# Substitutions in a minibinder for a hemerythrin-like protein

The target, a hemerythrin-like domain-containing protein from Eubacteriales: MSISNLQRQHTEIAKIIEEIQRMLDDKTVTDNSNQISLNIGTLAGKLQNHLLLEDKFLYPSLLNHRDQHIQTISKRFMEEMGNLKEVFTTYKNKYMIANNIRSNPQNFIKDSNAVFVAIQKRVVAEESELYPIV

The starting binder, 93 residues long: MSAEELEEVVRALKRKARRLMRRLDKDSPDRKILRKQLKELEKGLKEVRRARDPAEEQPYQQMIKGEIEDFIEILEEVALALARRRRRRRRRR

The site was largely helical. The binder's helix 3 ran from target Leu38 and Met96, across Gly41 and Gly45, past Lys46 and Asn49, to Arg8 and Met1. Its helix 2 lay against target Leu52, Lys56 and Phe57.

All structures were computed, and each mutant's outcome was inferred from its predicted interface, not measured. Every mutant was made from and compared with the template, the best design up to that point.

## P59V, E67N, E77L

These substitutions decreased the binder's predicted affinity. Its Val59 kept proline's contacts and Asn67 gained hydrogen bonds to target Asn49, but Leu77 gave up glutamate's bonds to target Asn5 and the Met1 backbone, a possible cause.

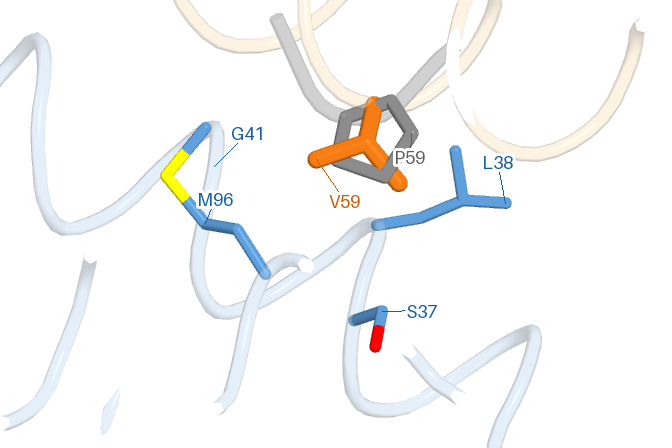
P59V beside target Ser37, Leu38 and Met96, with the old side chain gray, the new one orange and the target blue. These views use one predicted model apiece and draw its polar contacts as dashes; a bond that most other predictions lack is treated as absent in the text.

## Q58L, P59S, E67T

This set was predicted to be detrimental to binding. Binder Ser59 hydrogen-bonded to the target's Met96 backbone but lost proline's packing against Ser37 and Leu38, while binder Thr67 only grazed target Gly45. Looser packing may have been responsible.

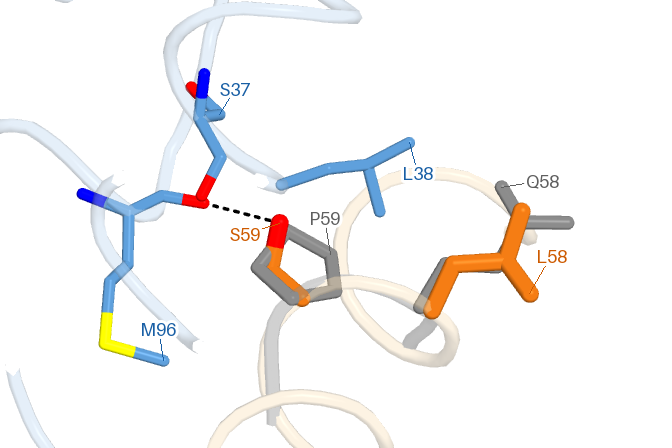
P59S and Q58L near target Ser37, Leu38 and Met96.

## I33L, Y60V, Q62M

The predicted change in binding was negligible. Binder Leu33 added target Leu53 to isoleucine's partners, Lys56 and Phe57. Binder Val60 and Met62 still rested on target Met96 and Leu38, so the hydrophobic contacts survived.

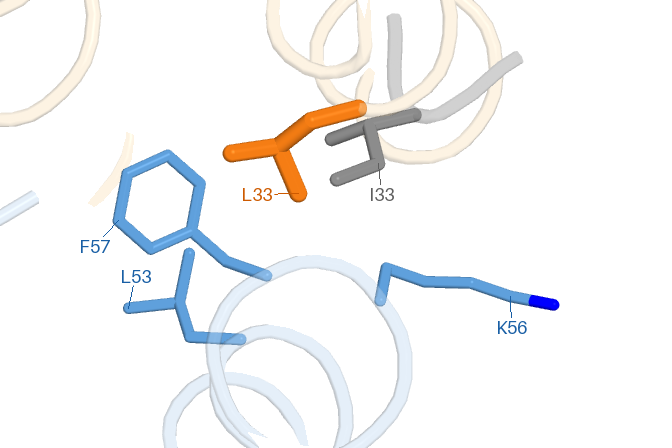
I33L against target Leu53, Lys56 and Phe57.

## Q58E, Y60F, Q62R

Modelling suggested that this combination hindered recognition. All three binder positions touched target Leu38 or Met96, as before, and binder Glu77 slipped off target Met1. The contacts offered no clear explanation.

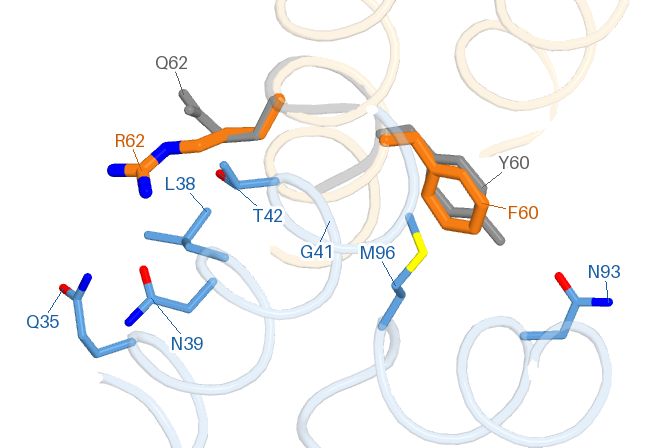
Q62R and Y60F near target Leu38, Asn93 and Met96.

## P59T, Y60F, I74L

Predicted affinity fell sharply, and no reliable complex emerged. Binder Pro59 and Tyr60 had shared target Met96, while Ile74 had covered target Met1 and Leu53. Both ends of the interface had changed, leaving the cause open.

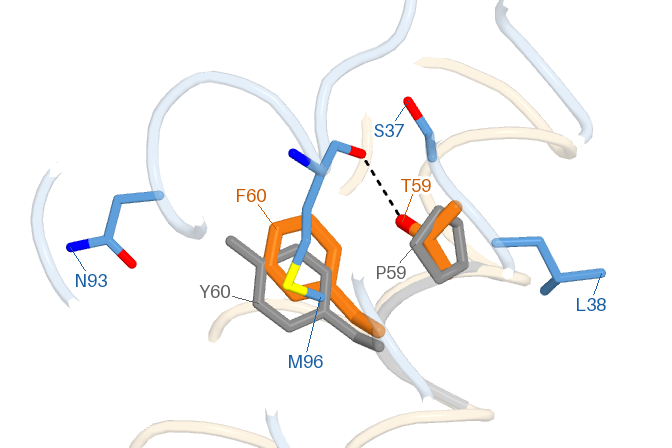
P59T and Y60F by target Ser37, Leu38 and Met96.

## D30S, Q37R, I74T

These substitutions were predicted to be roughly neutral. Binder Arg37 traded glutamine's hydrogen bond to target Asn49 for packing against Asn49 and Leu53. Binder Ser30 and Thr74 made no lasting contact, suggesting that Ile74's packing was dispensable here.

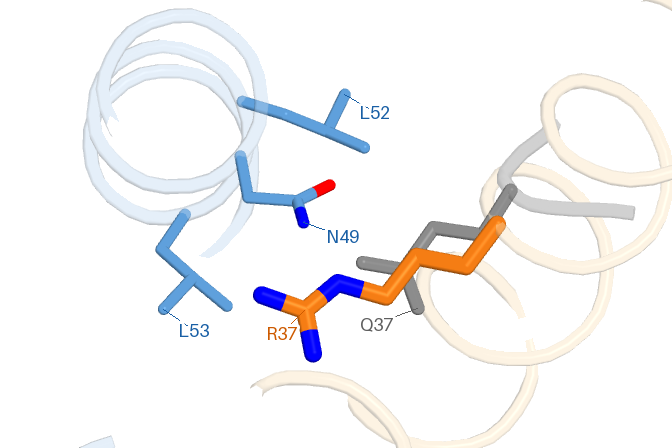
Q37R beside target Asn49, Leu52 and Leu53.

## P59K, G66L, D70E

The computed effect was a large loss, with no dependable pose. Binder Asp70 had bonded to target Lys46 and Asn49, and glutamate's extra carbon may have misplaced the carboxylate. The bulkier side chains at binder 59 and 66 were equally plausible culprits.

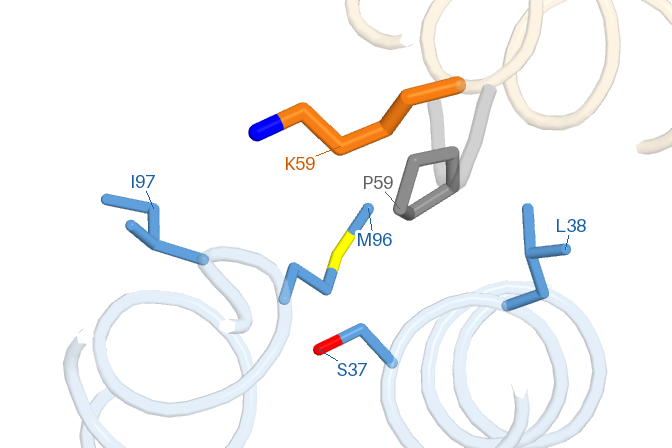
P59K near target Ser37, Leu38, Met96 and Ile97.

## Q58Y, P59F, E73D

Modelled recognition was severely hindered, and the binder could not be placed with confidence. Phenylalanine may have overfilled the space binder Pro59 occupied, or the shorter Asp73 may have missed glutamate's salt bridge to target Arg8.

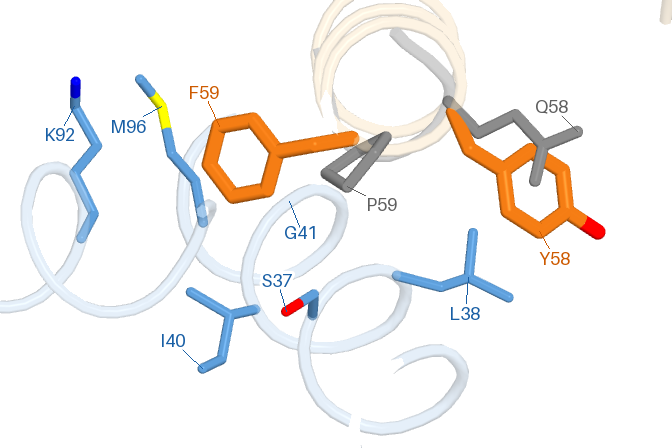
P59F and Q58Y near target Ser37, Leu38 and Met96.

## I33D, Y60F, Q62L

This mutant lowered predicted affinity. Binder Asp33 formed a salt bridge with target Lys56 but gave up isoleucine's packing on Phe57. The pose shifted, and binder Gln37 lost its bond to target Asn49. Charge pairing seemed a poor replacement for hydrophobic contact.

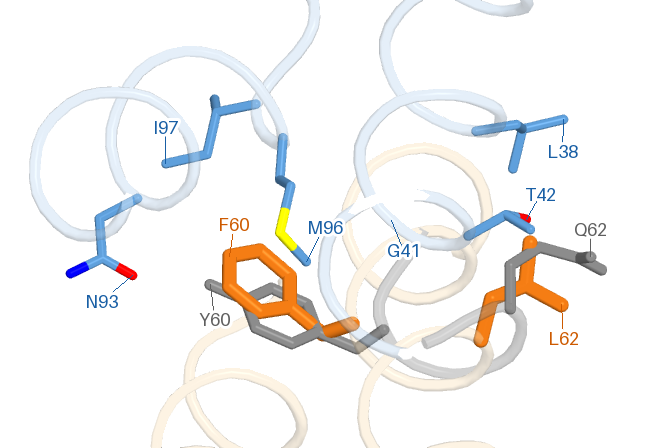
Q62L and Y60F by target Leu38, Met96 and Ile97.

## K36A, Q58K, M63Q

These substitutions were predicted to be strongly beneficial, and all three entered the template. Binder Gln63 kept methionine's packing on target Gly41, Ala44 and Met96 and added a hydrogen bond to Lys92. Binder Ala36 touched target Lys56 as well as Leu52, perhaps because a repulsive charge had gone. Binder Lys58 only brushed the target. No mutant separated these contributions.

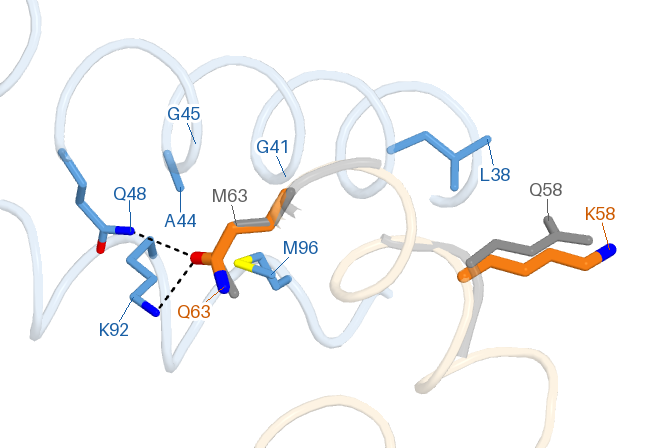
M63Q and Q58K near target Leu38, Gly41, Lys92 and Met96.

## Q37A, P59Y, E77D

Against the new template, predicted binding dropped steeply, leaving no trustworthy pose. Binder Ala37 could not retain the side-chain bond to target Asn49, Asp77 shortened the reach toward target Asn5 and Arg8, and Tyr59 replaced a compact proline. Any might have mattered.

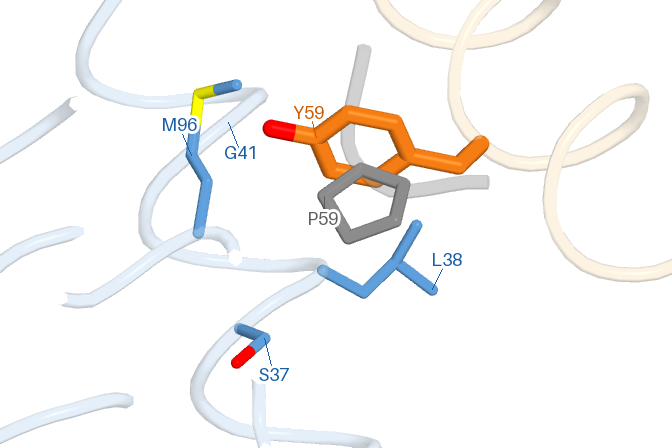
P59Y beside target Ser37, Leu38 and Met96.

## Q62D, D70K, E77W

Modelling suggested greatly impaired recognition and gave no convincing complex. Lysine at binder 70 would face target Lys46, turning a salt bridge into likely repulsion, and binder Trp77 removed the carboxylate that had engaged target Asn5 and Arg8.

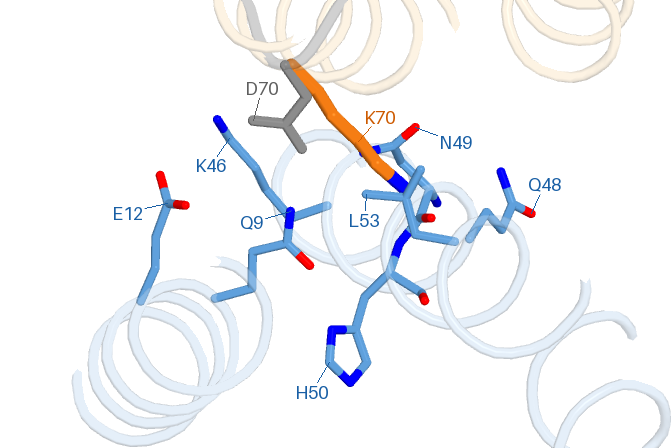
D70K, laid onto the template's pose, near target Glu12, Lys46 and Asn49.

## Y60I, Q63N, D70Q

Predicted affinity decreased greatly. Binder Gln70 hydrogen-bonded to target Gln9 and the Lys46 backbone, but lost aspartate's salt bridge and its bond to Asn49. The shorter binder Asn63 no longer reached target Lys92 or Met96. The new bonds apparently did not compensate.

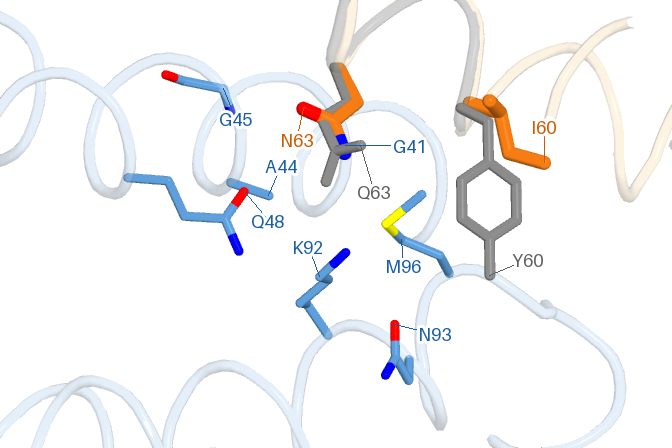
Q63N and Y60I near target Gly41, Lys92 and Met96.

## Q62I, E67D, E69D

This combination was predicted to be highly detrimental. Binder Asp67 lost glutamate's hydrogen bond to target Gln48, and the salt bridges from binder 69 and 70 to target Lys46 both disappeared. Side-chain length probably mattered as well as charge.

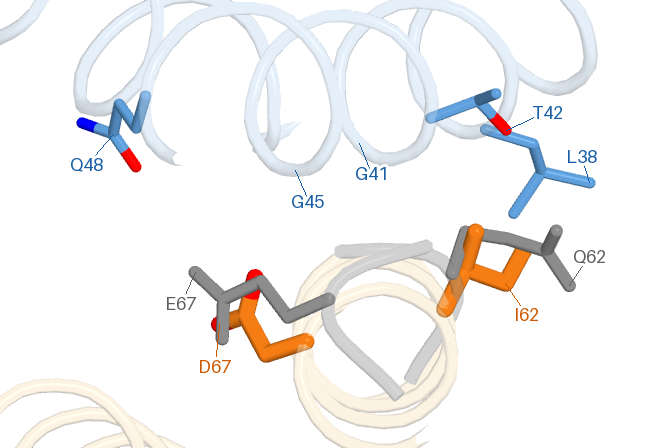
Q62I and E67D along target Leu38, Thr42, Gly45 and Gln48.

## I33R, E40Q, Q62L

The computed change in binding was a decrease. Binder Arg33 kept most of isoleucine's contacts but left target Lys56, possibly through charge repulsion. Binder Gln40 loosened from target Leu52, and binder Gln37 lost its bond to target Asn49.

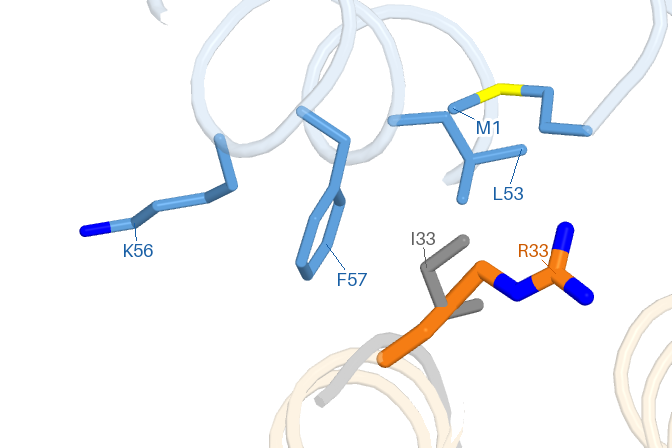
I33R among target Met1, Leu53, Lys56 and Phe57.

## Q62H, G66A, R91L

Modelling suggested enhanced recognition, and all three substitutions were carried forward. Binder Gly66 had only skimmed target Lys46, whereas Ala66 packed against Thr42, Gly45 and Lys46. Its methyl plausibly filled a gap and steadied the helix, though it was never tested alone. Binder His62 kept target Leu38 but lost Gly41, and binder Leu91 made no stable contact.

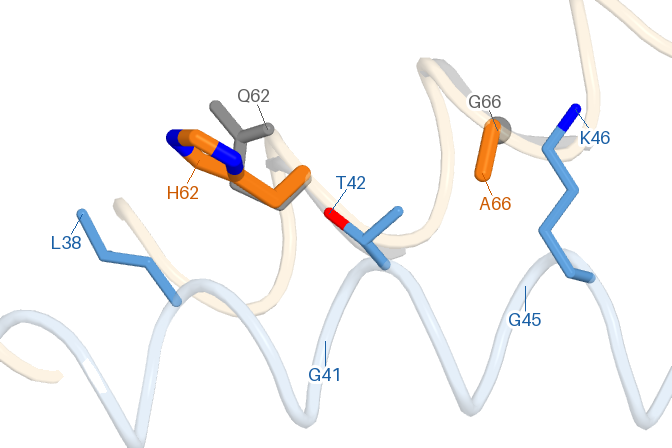
Q62H and G66A against target Leu38, Thr42, Gly45 and Lys46.

## I33T, D70K, E77S

These substitutions greatly reduced predicted affinity, and the pose was unreliable. Charge reversal at binder 70 again threatened the pairing with target Lys46. Binder Thr33 also offered less hydrophobic surface to target Leu53 and Phe57, and Ser77 had less reach toward target Asn5.

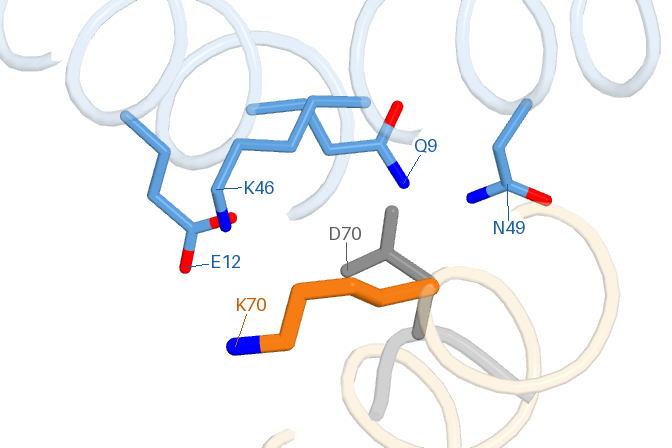
D70K near target Gln9, Glu12, Lys46 and Asn49.

## E47Q, Y60L, Q63S

This mutant was predicted to be about neutral. Binder 47 and 63 both released target Lys92, while binder Ser63 bonded to the target's Gly45 backbone and binder Asp70 gained a salt bridge to target Arg8. The Lys92 contacts therefore looked replaceable.

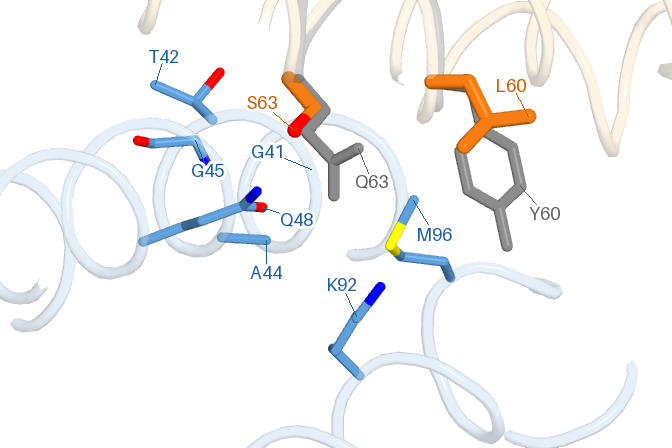
Q63S and Y60L near target Gly41, Gly45, Lys92 and Met96.

## D30Y, H62R, I74M

Predicted binding hardly changed. Binder Tyr30 bonded to the target's Met1 backbone, Arg62 added contact with target Gly41, and Met74 packed on target Met1 and Leu53, while binder Gln63 left target Met96. The extra contacts brought no evident net gain.

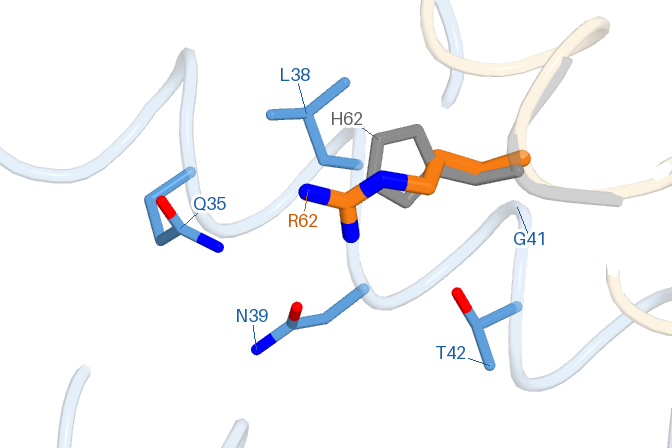
H62R beside target Leu38, Gly41 and Thr42.

## The final design

The best design carried K36A, Q58K, Q62H, M63Q, G66A and R91L. It had a confidently modelled interface and was predicted to bind far better than the start.

Its sequence: MSAEELEEVVRALKRKARRLMRRLDKDSPDRKILRAQLKELEKGLKEVRRARDPAEEKPYQHQIKAEIEDFIEILEEVALALARRRRRRRLRR

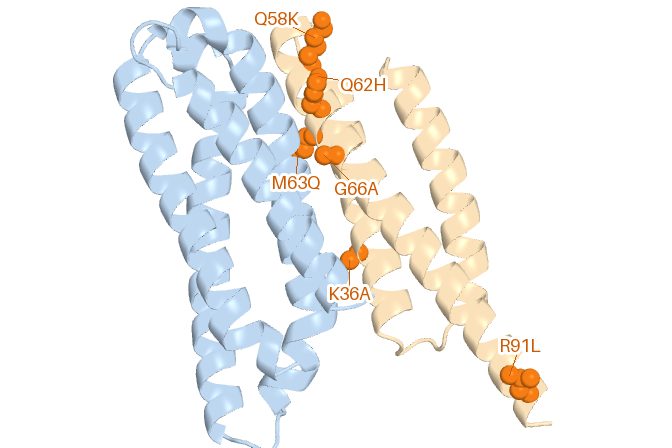
The final complex, with the target pale blue, the binder pale orange and the side chains that differ from the start as orange spheres.

## What the predictions favored

Because substitutions came in threes, these preferences were inferences. On the binder's helix 3, the predictions favored Pro59 against target Ser37, Leu38 and Met96, and Asp70 against target Lys46 and Asn49. Every mutant that replaced either fared worse. The same held for binder Glu67, Glu69, Glu73 and Glu77, facing target Gly45, Lys46, Arg8 and Asn5 respectively, although 69 and 73 were each changed only once.

Over the target's glycine-bearing helix, the favored binder had a small alanine at 66 and glutamine at 63, where serine was also tolerated. On helix 2, it had isoleucine or leucine at 33 against target Leu53 and Phe57, and alanine at 36 beside target Lys56. Binder positions 60, 62 and 74 accepted several side chains.

The predictions argued against replacing binder Pro59, shortening its interface glutamates, putting a charge at 33, or changing the length or charge of Asp70.